The target was a DUF7674 domain-containing protein from Bacteroidota, and the sequence used may represent a single domain of it. The site lay toward its C-terminal end, on a surface of helices and adjoining loops.

Target sequence: MTMEHEQKSEFEKIQQLEVEALDAIFKGQKKKVVSLFGKAEQLFQKGSSYTRTIISNTFILPLSQLLEMNYSWGKEYLILFPKQLKQEYCRQIYSSGI

The starting design was a helical minibinder of 79 residues: SAEYQRQMTRFQEFTQALQQLGGDAAAARRAIDELKDFIRELKSWLRQNPDDEDSADFAFESRLMLKDAQQALQAAEAA

Modelled complex:
Amino acid sequence: MTMEHEQKSEFEKIQQLEVEALDAIFKGQKKKVVSLFGKAEQLFQKGSSYTRTIISNTFILPLSQLLEMNYSWGKEYLILFPKQLKQEYCRQIYSSGI
Amino acid sequence: SAEYQRQMTRFQEFTQALQQLGGDAAAARRAIDELKDFIRELKSWLRQNPDDEDSADFAFESRLMLKDAQQALQAAEAA
């Protein structure tokens, strides 16, 4: 029960981070996007396997899909992925999945 | 390492090739085909070596180059 409650809270925190990143992207706020991607990177580096899976599925995947669908302007934000998020993005594209 | 040098050499060749496309649809198609082969090789290597950060960097940059080449082809065909 306590572990499930903490996992649900972690999920909601990461989803909120993704919502904020999307908003910053649509407003062209690159410095804020760098900051928000940095927060996701820290959570990914320090996180459990569960936390990393949530970031992969609810932050990296939807953001990268949007940016690739809109590559003419989306490239500028894809290149802002920090090292660990970039590696996970590559794993999603070039491995058997999530 | 020998694999890193091989990957770096091929990556640099693609970087130069993309800089030289200049609206040439045939060149863009060739670059796309060759890049897809390189990416498949990186995918195979990363499946066996999942912690290889350098190969992951090459895979990321090669994905972006592929998207650039696809845009170049689309532009060349529209001309």

All structures and effects on binding described here were computed, and none was measured. Each step made one or more replacements in the baseline, the best design up to that point, and was judged against it.

## Step 1: L64W

Leu64, in the binder's third helix, was replaced with tryptophan. The starting design had no reliable position on the target, so the leucine had no assignable partners. The calculation disfavored the replacement, and leucine stayed. The variant also lacked a dependable pose, leaving the result unexplained.

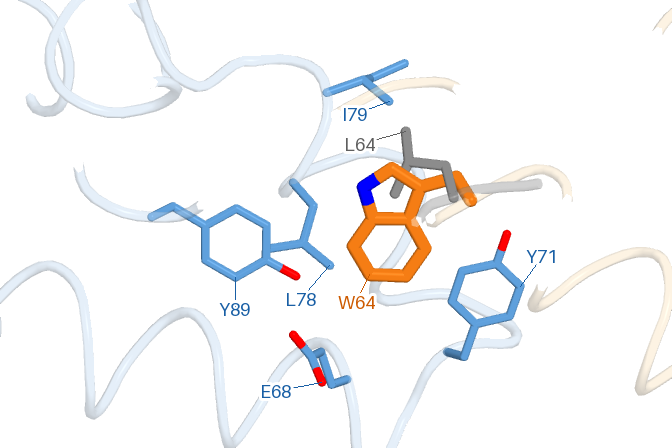
L64W is shown with the old side chain in gray, the new one in orange, and target Glu68, Tyr71, Leu78, Ile79 and Tyr89 in blue. Dashes in these pictures mark polar contacts in a single prediction; a bond that most other predictions lack is treated as absent in the text.

## Step 2: D68F

Binder Asp68, one turn farther along and likewise without defined contacts, became phenylalanine. This exchange was disfavored and dropped. Trading a negative charge for an aromatic ring left the binder's placement uncertain.

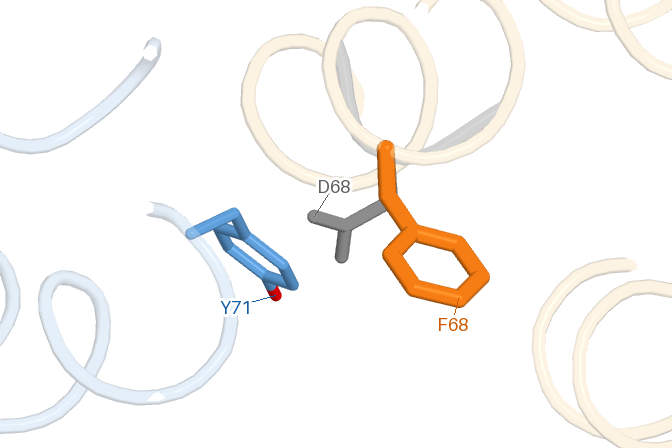
D68F is shown near target Tyr71, with the old binder laid onto the new pose.

## Step 3: E53N, A56L, D68Y and Q71L

Four replacements together made the third helix less acidic and more hydrophobic, at positions with no established partners. The calculation disfavored the set, and none was kept. No reliable pose emerged, and the loss could not be assigned to any one replacement.

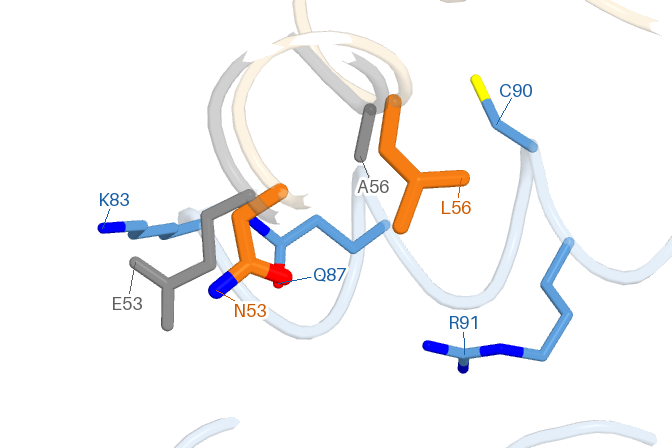
E53N and A56L appear with target Lys83, Gln87, Cys90 and Arg91.

## Step 4: A59G

Ala59, another third-helix residue with undefined contacts, lost its methyl group. The calculation was essentially indifferent, so the baseline kept alanine. The backbone of Gly59 formed a hydrogen bond to target Tyr94, but this brought no clear advantage.

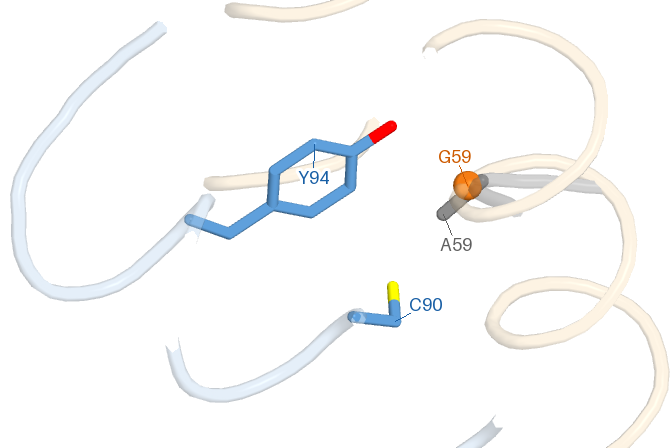
A59G appears with target Cys90 and Tyr94.

## Step 5: D68P

Binder Asp68, still without a known partner, was changed to proline. The variant was disfavored and set aside. Its placement remained unresolved. Proline tends to disrupt helices, but since phenylalanine had also fared poorly here, losing the aspartate may itself have mattered.

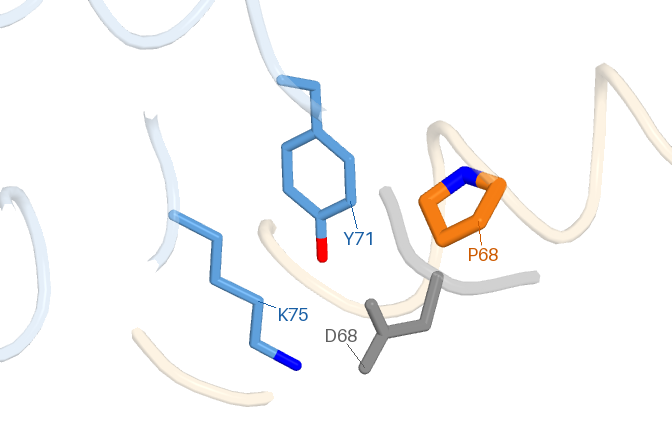
D68P is shown beside target Tyr71 and Lys75.

## Step 6: F60Y

Phe60, in the third helix and as yet without assignable contacts, gained a hydroxyl group by becoming tyrosine. The calculation disfavored the addition, and the starting design remained the baseline. With neither design reliably docked, contacts offered no explanation.

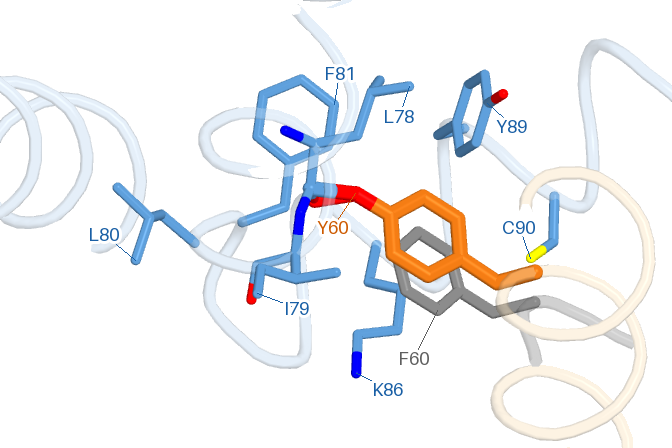
F60Y is shown among target residues including Leu78, Ile79, Lys86, Tyr89 and Cys90.

## Step 7: K67M

Binder Lys67, also in the third helix and without defined partners, was replaced with methionine. The calculation favored this design, which became the baseline. The binder now had a credible pose, with Met67 lying against target Glu68 and Tyr71. A flexible, uncharged side chain probably suited the tyrosine ring and the glutamate's methylene groups, since it could cover them without the cost of stripping water from a charge of its own.

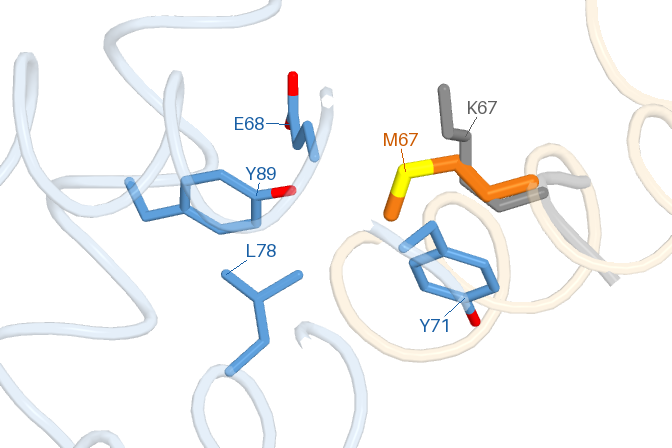
K67M appears with target Glu68, Tyr71, Leu78 and Tyr89.

## Step 8: R47E

Arg47, in the binder's second helix, had no persistent contact with the target and was changed to glutamate. The charge reversal was favored and carried forward. Glu47 made no lasting contact either, so the interface did not account for the gain.

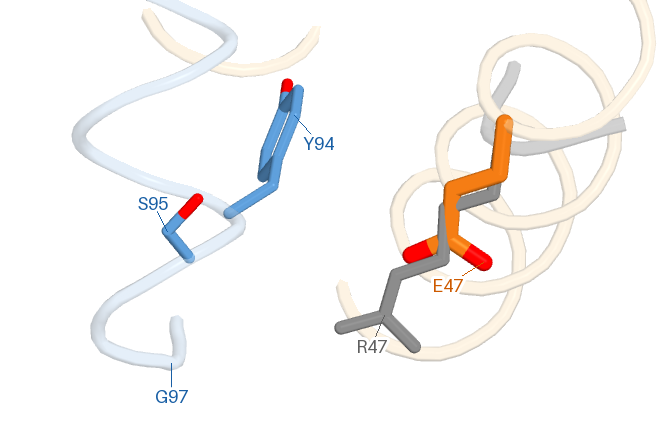
R47E appears with target Tyr94, Ser95 and Gly97.

## Step 9: M67K

Met67, which rested against target Glu68 and Tyr71, was returned to lysine. The calculation disfavored the reversion, and methionine stayed. Lys67 still touched Tyr71, as binder Leu64 now did, but it lost the contact with target Glu68 despite their opposite charges. Together with step 7, this suggested that nonpolar packing was worth more here than a positive charge.

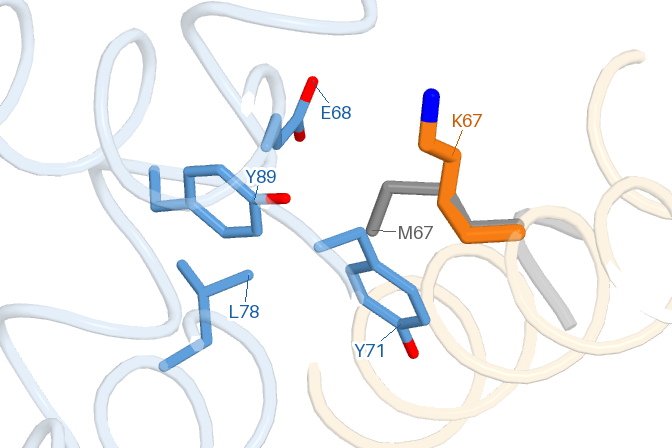
M67K is shown beside target Glu68, Tyr71, Leu78 and Tyr89.

## Step 10: A56M

Ala56, early in the third helix, touched target Gln87 and was replaced with methionine. Favored by the calculation, the replacement joined the baseline. Met56 retained the Gln87 contact and reached target Cys90 as well. The longer side chain probably covered nonpolar surface that a methyl group could not reach. Leucine had been tried here only alongside other replacements, so it offered no clean comparison.

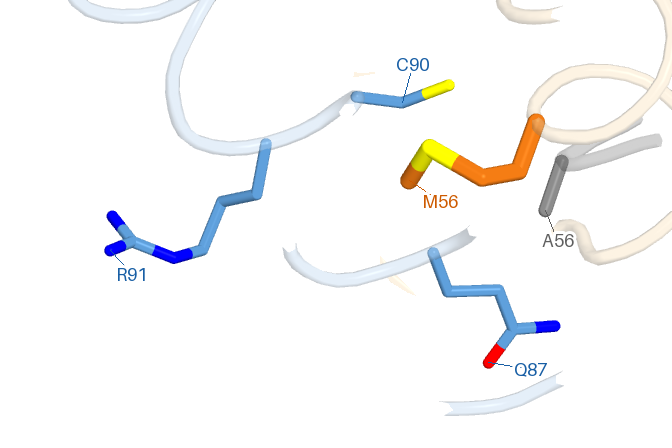
A56M is shown with target Gln87, Cys90 and Arg91.

## Step 11: A59L

Ala59 now lay against target Tyr94 and hydrogen-bonded to it through the binder backbone. Its replacement with leucine was favored and retained. Leu59 lacked that hydrogen bond but met both Ile93 and Tyr94 of the target. Elsewhere, binder Glu53 and Leu64 gained contacts with target Gln87 and Tyr71, respectively, and binder Arg63 hydrogen-bonded to target Tyr89, while binder Ile39 lost touch with Tyr94. Glycine and alanine had performed alike, so the benefit plausibly required a side chain long enough to reach Ile93, perhaps helped by the wider adjustment.

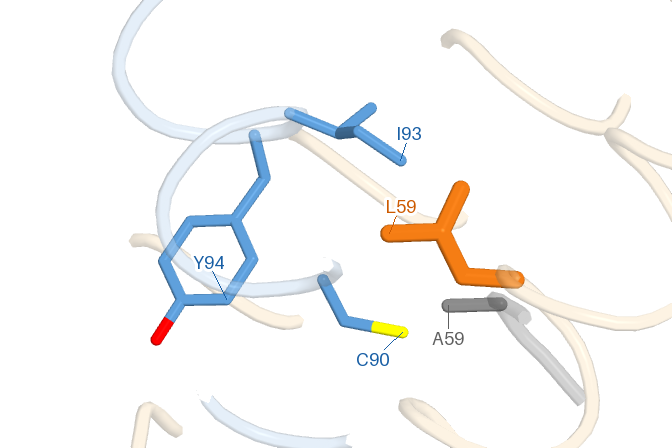
A59L appears with target Cys90, Ile93 and Tyr94.

## Step 12: F60Q

Phe60, by now nestled against target Lys86, Tyr89 and Cys90, became glutamine. The calculation strongly disfavored this variant, and phenylalanine stayed. The binder could no longer be placed reliably. A flexible polar amide was probably a poor substitute for a broad hydrophobic ring against the tyrosine, the cysteine and the lysine's hydrocarbon stem.

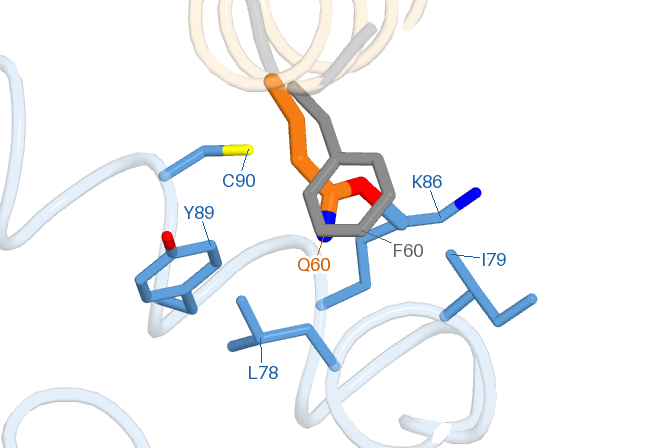
F60Q is shown among target Leu78, Ile79, Lys86, Tyr89 and Cys90.

## Step 13: E47R

Binder Glu47, which only grazed target Tyr94, was changed back to arginine. The reversion was favored by the calculation and entered the baseline. Arg47 lay against Tyr94 and donated a hydrogen bond to its backbone, a combination suited to arginine's long stem and polar tip. The preference was the opposite of that in step 8, when neither residue had engaged the target. The intervening A56M and A59L replacements may have seated the binder so that arginine could now do so.

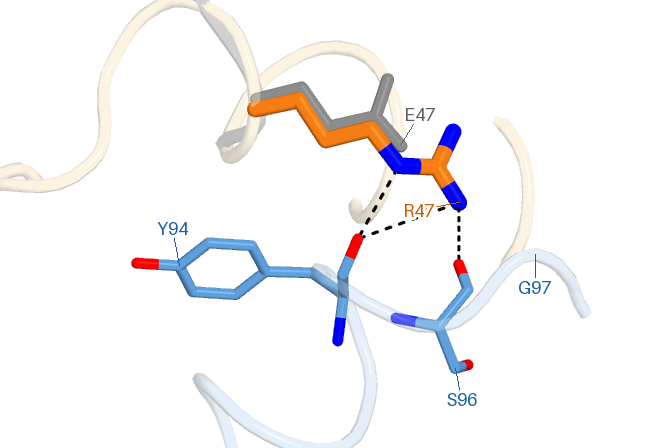
E47R appears with target Tyr94, Ser96 and Gly97.

## Step 14: F60R

Arginine was substituted for Phe60, whose ring contacted target Lys86, Tyr89 and Cys90. The replacement was heavily disfavored and was discarded. As with glutamine, the pose became uncertain. Burying a positive charge against largely nonpolar surface, next to a lysine, was probably costly.

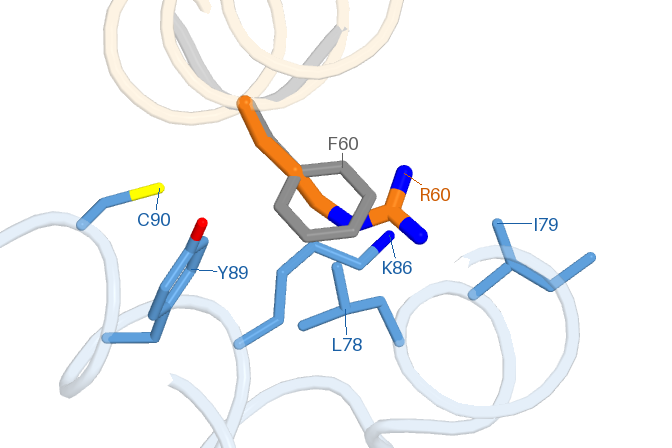
F60R is shown with target Leu78, Ile79, Lys86, Tyr89 and Cys90, the variant laid onto the earlier design's pose.

## Step 15: T9S

Thr9, in the binder's first helix, made no sustained target contact and was changed to serine. The calculation showed no clear preference, and threonine remained. Ser9 was also away from the interface, which probably explained why losing a methyl group mattered so little.

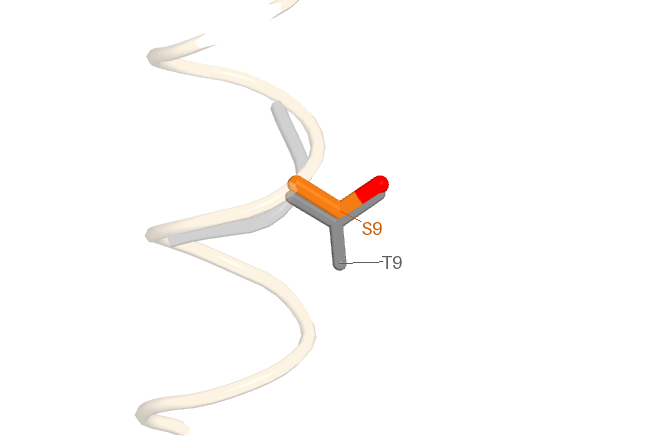
T9S is shown with no target residue close enough to be drawn.

## Step 16: F14L, R63K, M65L and Q71S

Four binder positions changed together. Phe14 in the first helix and Met65 in the third had no regular target partners. Arg63 formed a salt bridge with target Glu68 and touched Ile93, while binder Gln71 only brushed target Tyr71 and Ser72. The calculation favored the combination, and all four replacements were kept.

Lys63 preserved the arginine's contacts, Ser71 remained marginal, and neither new leucine engaged the target. Elsewhere, binder Pro50 met target Tyr94, and Phe60 extended its contacts to target Leu78 and Ile79. Binder Leu59 lost its packing with Tyr94, and Leu64 lost both its packing and its backbone hydrogen bond with target Tyr71. A shift that enclosed Phe60 more fully may have produced the gain, but no single replacement could be credited.

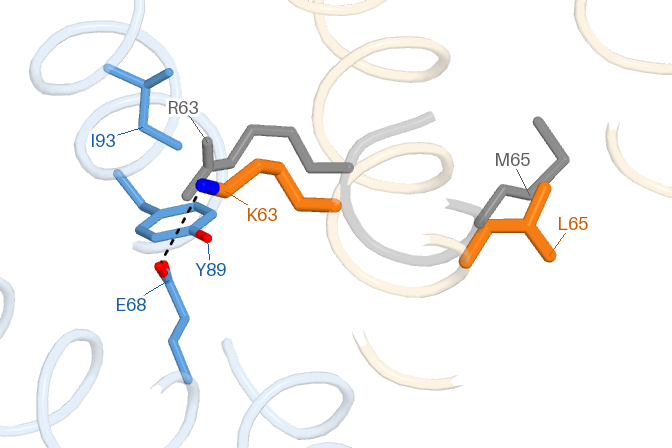
R63K and M65L appear with target Glu68, Tyr89 and Ile93.

## Step 17: L46F

Leu46, in the second helix, sat against target Tyr94 and was enlarged to phenylalanine. The calculation disfavored this by a wide margin, so leucine was retained. Phe46 found no stable partner on the target. Binder Arg47 lost its packing and hydrogen bond with Tyr94, and binder Lys43 parted from target Ile93. New contacts from binder Ile39 and Leu59 to Tyr94, and from Glu53 to target Lys83, did not compensate. The ring was probably too bulky and displaced the second helix from its seat.

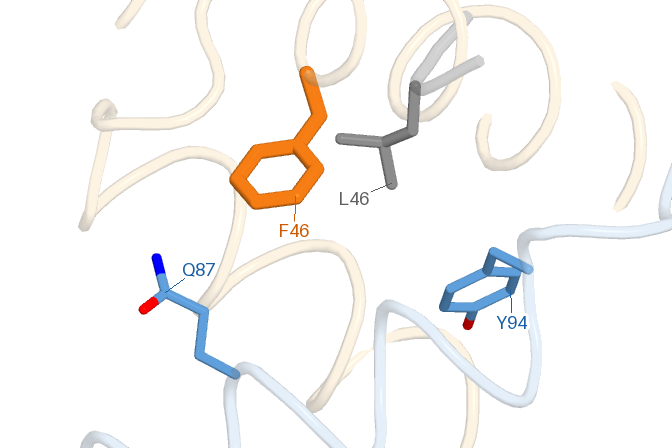
L46F is shown beside target Gln87 and Tyr94.

## Step 18: Q70Y

Gln70, in the third helix, leaned on target Tyr71 and was replaced with tyrosine. The outcome was roughly neutral, and the baseline kept glutamine. Tyr70 touched the same residue, while binder Lys63 gained a contact with target Tyr89. An aromatic ring apparently offered little here beyond what glutamine supplied.

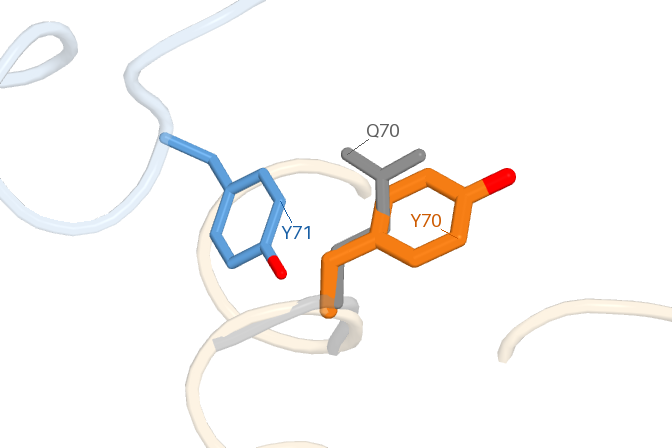
Q70Y appears with target Tyr71.

## Step 19: F60R

Phe60, now surrounded by target Leu78, Ile79, Lys86, Tyr89 and Cys90, was again replaced with arginine. The calculation strongly disfavored the variant, and the baseline stood. Once more no dependable pose remained, consistent with a hydrophobic patch that accommodated a charge poorly.

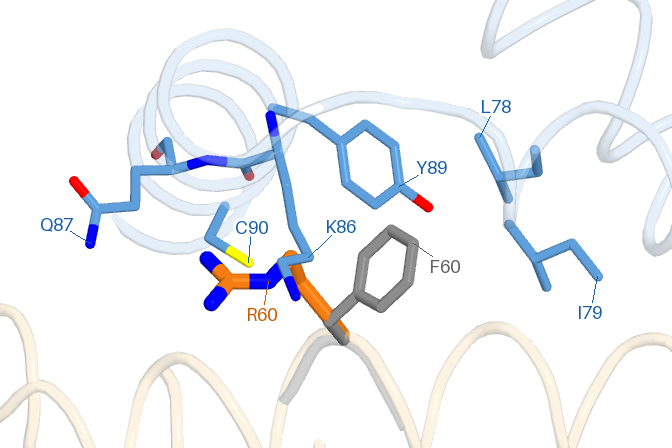
F60R is shown with target Leu78, Ile79, Lys86, Gln87, Tyr89 and Cys90, the variant laid onto the earlier design's pose.

## The resulting design

The best design was the one from step 16, which the calculation favored greatly over the start. It carried F14L, A56M, A59L, R63K, M65L, K67M and Q71S, with position 47 restored to its original arginine.

Final sequence: SAEYQRQMTRFQELTQALQQLGGDAAAARRAIDELKDFIRELKSWLRQNPDDEDSMDFLFESKLLLMDAQSALQAAEAA

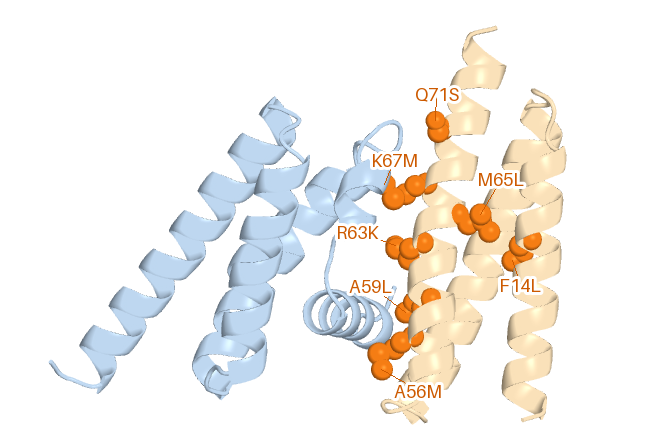
The whole final complex is shown with the target in pale blue, the binder in pale orange, and side chains that differ from the start as orange spheres.

## What the predictions favored

Against this target, the predictions favored a hydrophobic face along the binder's third helix. At its center, Phe60 met target Leu78, Ile79, Lys86, Tyr89 and Cys90. Long nonpolar side chains were individually favored at three surrounding positions. In the final model, Met56 covered target Gln87, Cys90 and Tyr94, Leu59 met target Cys90 and Ile93, and Met67 lay against target Glu68, Tyr71, Gly74 and Lys75. Leu64 completed the face against target Lys75, Leu78 and Ile79.

Polar residues bordered this face. Binder Lys63 formed a salt bridge with target Glu68, as arginine had, and binder Asp68 formed one with target Lys75. Binder Gln70 and Gln74 rested against target Tyr71.

The second helix and the following loop gathered around target Tyr94 through Lys43, Leu46, Arg47 and Pro50. Their long basic side chains also hydrogen-bonded to the target backbone, Lys43 at Ile98 and Arg47 at Tyr94 and Ser96. Arginine was preferred at position 47 only in the later setting, where it reached the target.

The predictions argued most strongly against glutamine or arginine at binder position 60 and phenylalanine at 46. They also disfavored lysine at 67. Tyrosine at 60, tryptophan at 64, and phenylalanine or proline at 68 were disfavored too, although these were tested only before a reliable pose existed. Overall, predicted binding was best with an aromatic anchor at 60, methionine or leucine around it, and complementary charges at the margins.